Target, single-stranded DNA-binding protein from an Actinomycetes bacterium: MLSTTTITGRLTHAPELRQTPGGKDVTTLRVAVSDHRLDGATRFVDIDQWEQAAHHAYDHLTVGQEIAAEGLLDARPYVTDAGEPRVGWTLLRPRVEWGSKPLRDVSTERMMDEARRRREALQHPGTAPPPAA

Starting minibinder, 74 residues: MIKTLEMVFEDGGNEYVFEVRYEFDDDDDDKDKLSASIRPVNDPDFEDYARAAEKFAELFAENRPKIKRQLREQ

Backbone model:
Amino acid sequence: MLSTTTITGRLTHAPELRQTPGGKDVTTLRVAVSDHRLDGATRFVDIDQWEQAAHHAYDHLTVGQEIAAEGLLDARPYVTDAGEPRVGWTLLRPRVEWGSKPLRDVSTERMMDEARRRREALQHPGTAPPPAA
Amino acid sequence: MIKTLEMVFEDGGNEYVFEVRYEFDDDDDDKDKLSASIRPVNDPDFEDYARAAEKFAELFAENRPKIKRQLREQ
């Protein structure tokens, strides 16, 4: 009974694109989830994105992005090298959404330059900067 | 060799299935992998699920040698 399992939270790191030994592209979205803002503990849920979805996440997401995702929560107990018990959280068969935002440039410097140019264009309508390559 | 065990566990009015998988080879001491998962039978909210999973992670850590022994003796 998993039709109502939805998590929301924020990305802890910018996605990194990596490749499995089998040659498939993947990025893991680590989402910080807190159920109770007053005193709830933060837990981290991993959501894998594969191939084209991995590239889309890599190109468009940044740290702190709000993520909403729906899927099957999977809990895997494990023990760290230091002997500490932990739980690994993964969202399986994910349907992921992130909020609307301007998506143009994944570089912080390019994003800052783009915002500056857009402010200047609003002051002087009819001039648009060229897209970054 | 792969051996599995499932147990039902109750916490806070919810039921969970704990599944353990032990992969080992009598001729290769480096092949000795114990893994586990926990999934709900009901539909608990994340806080209830997390509390149960964290309790079970402690039990799993405390009982690793016993679990391996029991699974080898299946």

The site lay across the target's strands and neighboring loops. It offered nonpolar side chains such as V33, L73, P77 and W89, bordered by the charged D35, R37 and R43. The binder met it with its first helix and third strand.

Every structure and binding outcome here came from computation, and none was measured. Each round made swaps in the reference, the best design up to that point.

## Round 1: A50L, E54D, A61M

With A50L, E54D and A61M, the binder was predicted to come out far behind the reference. In the starting helix, A50 lay against target R43 and W89, E54 formed a salt bridge with that arginine, and A61 only grazed the target. The variant could not be placed reliably, so its contacts were unknown. Leucine may have crowded the site, or the shorter aspartate may have fallen short of the arginine.

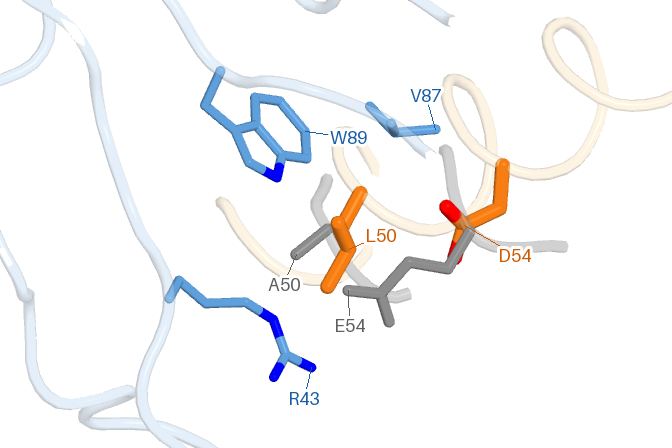
A50L and E54D near target R43, V87 and W89, with old side chains in gray, new ones in orange and target residues in blue. These views use one predicted model apiece and draw its polar contacts as dashes; some don't hold up in repeat predictions, and the text doesn't count them.

## Round 2: S37T

Against the reference, the S37T variant won on predicted affinity. On the binder's third strand, serine had only brushed target residues D74 through P77. Threonine packed against target D74 and R76, and binder F56 gained contact with target P77. Threonine adds a methyl group and favors strand geometry, either of which could have improved the fit. S37T was carried forward.

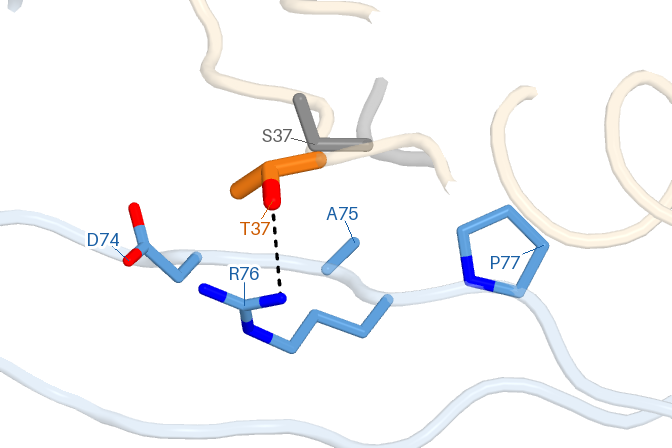
S37T beside target D74, A75, R76 and P77.

## Round 3: R51N, E54Q, E58M

Here R51N, E54Q and E58M sharply lowered predicted binding. Two salt bridges from the helix disappeared: binder R51 to target D35, and binder E54 to target R43. The neutral replacements made only glancing contacts, while M58 still rested on target P85. An amide can form hydrogen bonds but cannot supply an opposite charge, so the lost pairs were a plausible cause.

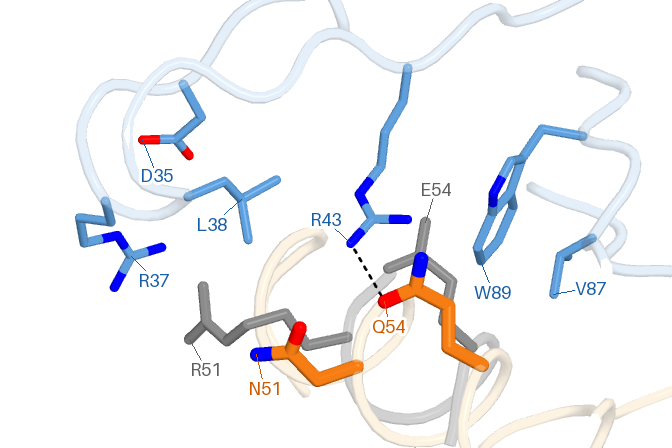
E54Q and R51N with target D35, R37, L38, R43, V87 and W89.

## Round 4: P40G, E54I

P40G and E54I seemed to leave modelled affinity much lower. Binder P40 had sat at the margin of the interface, whereas E54 had paired with target R43 and packed on target V87. No dependable bound structure emerged. Isoleucine could not have kept the charge pair, but glycine may also have loosened the third strand.

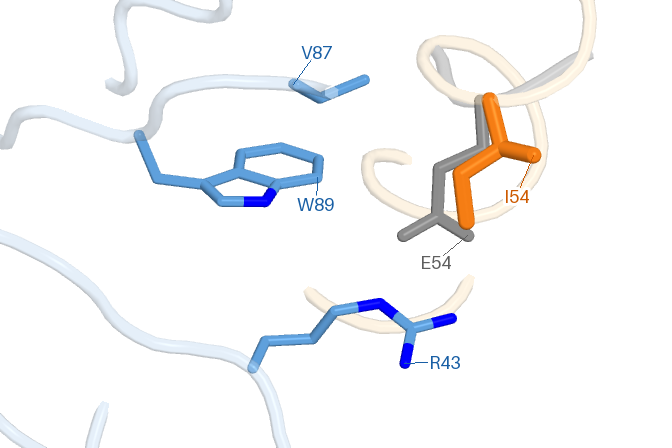
E54I near target R43, V87 and W89.

## Round 5: E19R, F46V, Y49F

Once E19R, F46V and Y49F were made, binding was expected to be far poorer. Binder F46 had reached across a broad patch including target I7, V33, V45, L73 and W89, but valine met only target T5 and L38. Binder F49 kept the tyrosine's packing partners, and position 19 had no lasting contact in either form. The loss of the large ring at 46 was therefore the likeliest explanation, though it was not isolated.

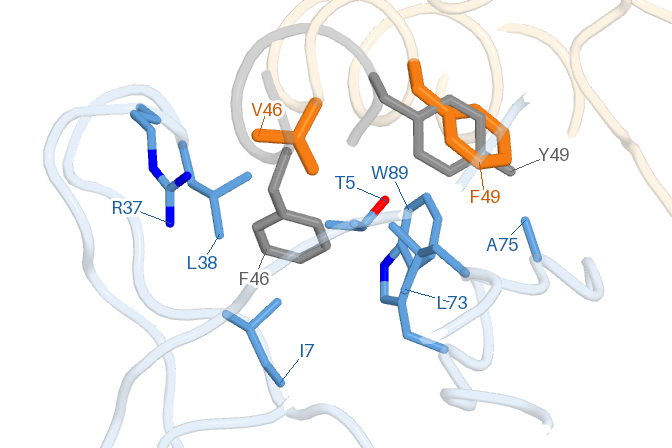
F46V and Y49F among target T5, I7, R37, L38, L73, A75 and W89.

## Round 6: A50E, E54A

The A50E and E54A variant came out behind the reference in the prediction. The salt bridge to target R43 moved one helical turn, from binder position 54 to 50. Meanwhile A54 scarcely reached target V87, and binder F46 lost target I7 and V33. Keeping the charge pair was apparently not enough when the surrounding packing suffered.

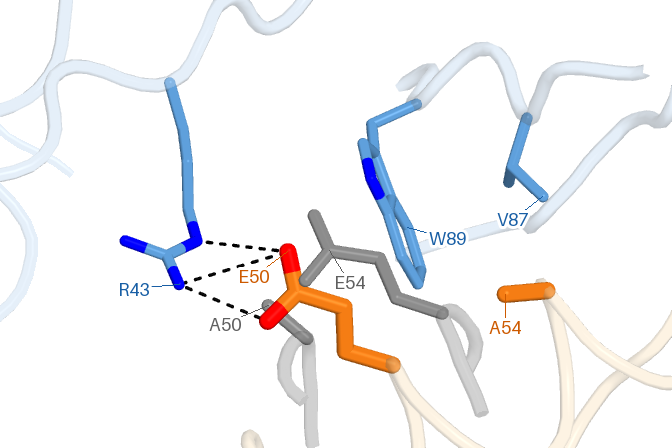
A50E and E54A beside target R43, V87 and W89.

## Round 7: A36M, P44K, D48N

Against the reference, the A36M, P44K and D48N variant lost heavily on computed affinity. Binder A36 had rested on target P77, D48 had paired with target R37, and P44 had made no persistent contact. The variant's placement was too uncertain to interpret. Crowding on the strand, a more positive loop and a lost salt bridge were all possible causes.

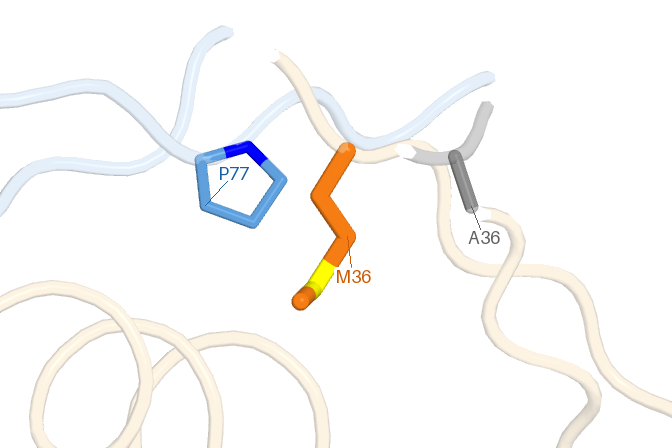
A36M next to target P77.

## Round 8: D43Y, R51V, A57V

Together, D43Y, R51V and A57V greatly reduced predicted binding. Binder V57 added target P85 and V87 to alanine's contact with P77, but its neighbors F56 and R-group-bearing E58 lost their packing on target P77 and P85, respectively. Binder V51 gave up the salt bridge to target D35, and Y43 made no steady contact. Extra contacts at one position thus came with losses around it, perhaps because valine displaced the helix.

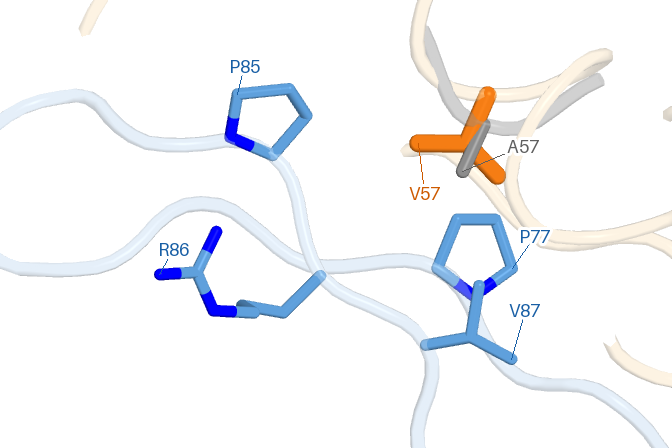
A57V with target P77, P85, R86 and V87.

## Round 9: A50V

A50V alone appeared to leave predicted affinity lower. Valine kept alanine's contacts with target R43 and W89 and added L38. However, binder F46 lost target R43, and binder T37 and I38 lost packing on target D74 and A75. The branched side chain may have nudged the binder out of its close fit.

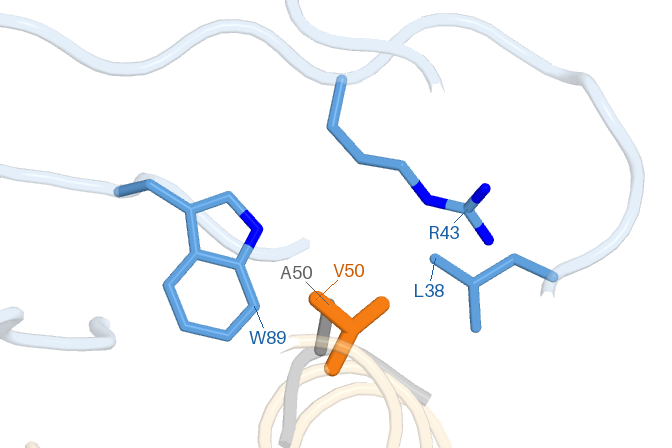
A50V against target L38, R43 and W89.

## Round 10: E19Q, F46K, E58T

With E19Q, F46K and E58T made, modelled binding was much poorer. Binder position 19 had been clear of the target, and E58 had leaned on target P85. No trustworthy complex was obtained. Lysine at 46 was the chief suspect, since it would have put a positive charge on a largely nonpolar patch beside target R43.

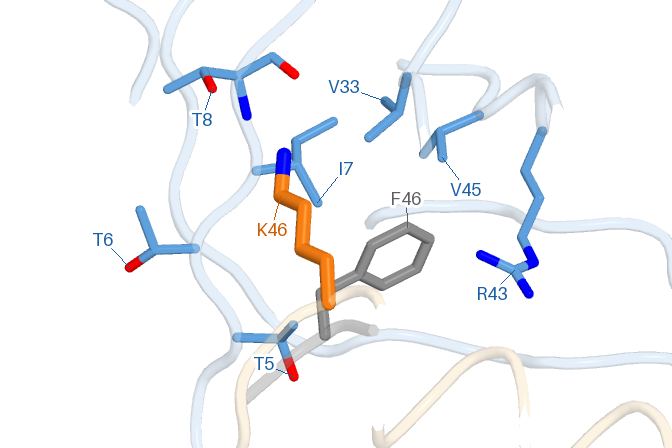
F46K, laid onto the earlier design's pose, with target T5, T6, I7, T8, V33, R43 and V45.

## Round 11: A36D, E47F

The A36D and E47F variant was predicted to finish well behind the reference. Binder E47 had paired with target R37 and hydrogen-bonded to the backbone of target H36, while lying near the like-charged target D35. Phenylalanine traded these for packing on target R37 and L38. Binder D36 still touched target P77, but its strand neighbors lost contacts. A charge against proline or excess bulk at 47 could each have been costly.

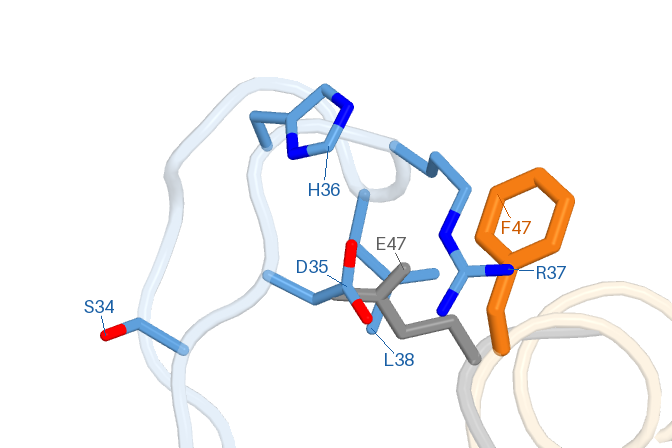
E47F along target S34, D35, H36, R37 and L38.

## Round 12: V41L, E47A, A50V

Against the reference, the V41L, E47A and A50V variant roughly tied on predicted affinity. Binder A47 and V50 both reached target L38, while L41 only skimmed target M1. Binder F46 gained L38 too, but lost target R43 and W89. Since A50V had hurt on its own, the other two swaps may have offset it. The reference stayed unchanged.

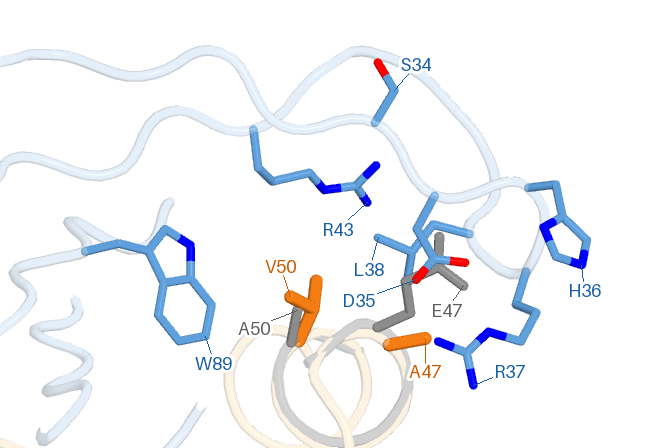
E47A and A50V with target S34, D35, H36, R37, L38, R43 and W89.

## Round 13: P44V, E47A

Here P44V and E47A raised predicted binding. Alanine surrendered the glutamate's polar bonds but escaped the like charge of target D35 and packed on target R37 and L38. Binder F46 and A50 also reached L38. In the binder's loop, V44 brushed target T4 and T5, and D43 gained a hydrogen bond to the backbone of T4. Removing proline may have let the loop settle, although neither swap was tried alone. Both joined S37T in the reference.

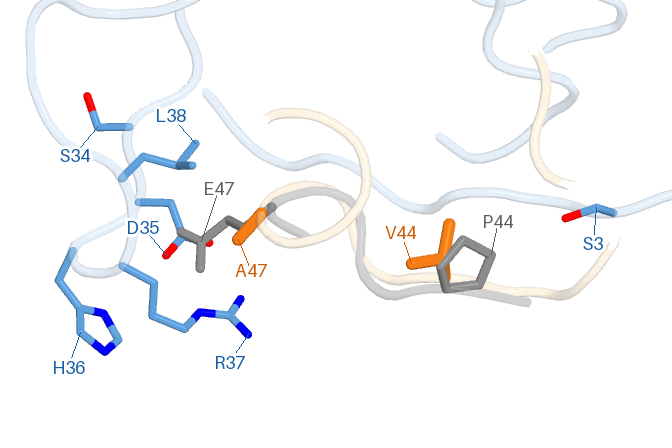
E47A and P44V near target S3, S34, D35, H36, R37 and L38.

## Round 14: I38D

I38D seemed to leave computed affinity far lower. The backbone hydrogen bond from binder position 38 to target A75 survived, but the new carboxylate sat close to target D74. Binder R39 lost its salt bridge to that aspartate, and binder T37 lost its packing there. Repulsion between the acids, along with aspartate's poor fit to strands, probably explained the drop.

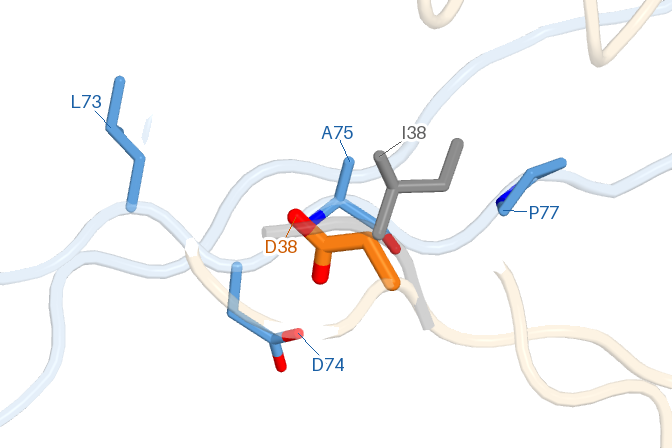
I38D beside target L73, D74, A75 and P77.

## Round 15: F46Q

After F46Q, binding was expected to be much weaker. Phenylalanine had packed on target I7, V33, L38, R43, V45, L73 and W89, whereas glutamine made only faint contacts. Binder A47 and A50 also lost target L38. This single swap supported what the valine and lysine variants had suggested: the patch seemed to need a large nonpolar side chain.

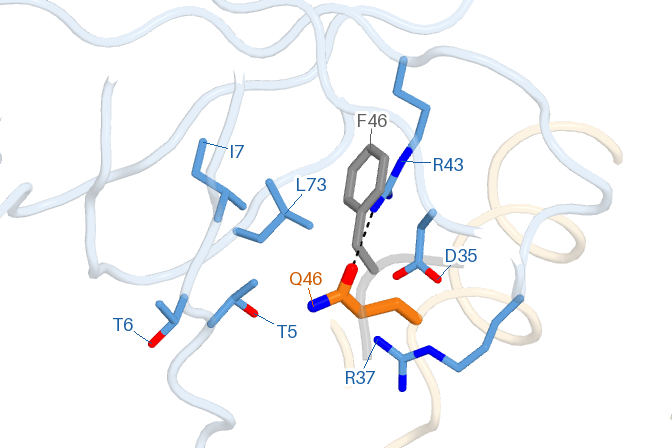
F46Q among target T5, T6, I7, D35, R37, R43 and L73.

## Round 16: V41L, Y49M, E58R

With V41L, Y49M and E58R, the design was predicted to come out ahead of the reference. Binder M49 kept packing on target L73 and W89 but lost the tyrosine's hydrogen bonds to the target backbone. Binder R58 still lay on target P85, L41 stayed peripheral, and P40 gained target S3 and L72. Flexible methionine may have allowed a closer fit, but the contacts did not clearly explain the gain. All three swaps were carried forward.

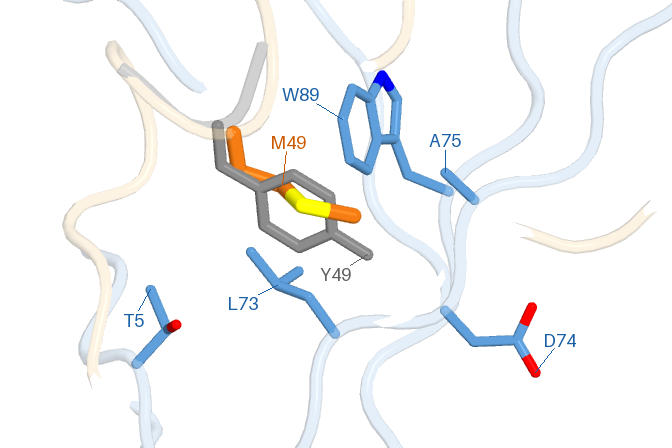
Y49M with target T5, L73, D74, A75 and W89.

## Round 17: D43S, A50V

Against the reference, the D43S and A50V variant was about even on modelled affinity. Binder S43 kept the bond to the backbone of target T4 and added another to that residue, while V50 picked up target R43. In exchange, binder F46 lost target W89 and binder A53 lost target V87. Gains and losses appeared to cancel, and neither swap was kept.

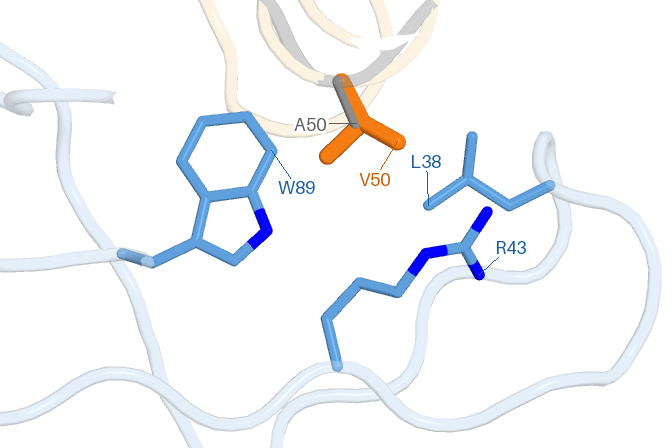
A50V next to target L38, R43 and W89.

## The final design

The best design came from round 16 and carried S37T, V41L, P44V, E47A, Y49M and E58R. It was predicted to bind far better than the start, with a confidently modelled interface.

Final sequence: MIKTLEMVFEDGGNEYVFEVRYEFDDDDDDKDKLSATIRPLNDVDFADMARAAEKFARLFAENRPKIKRQLREQ

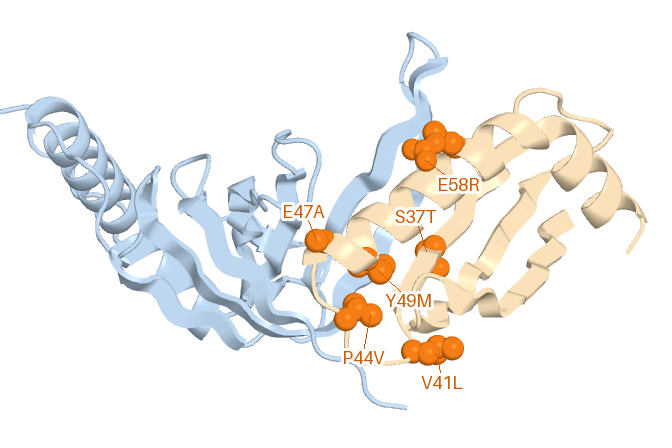
The whole final complex, with the target in pale blue, the binder in pale orange and side chains that differ from the start as orange spheres.

The predictions favored a large nonpolar anchor at binder position 46, with phenylalanine covering the patch around target V33, L73 and W89. Around it they favored alanine at binder positions 47 and 50, where larger replacements never improved a design, and accepted methionine at 49. On the third strand, they preferred threonine to serine at 37 and isoleucine to aspartate at 38. Binder A36, A57 and F60 completed the packing on target P77.

At the rim, the favored design paired binder E54 with target R43, binder D45 and D48 with target R37, and binder R39 with target D74. Every variant that replaced E54 or R51 fared worse, though always alongside other swaps. The predictions argued most directly against a polar side chain at binder position 46 and an acid at 38 facing target D74, and more tentatively against added bulk where alanine already fitted.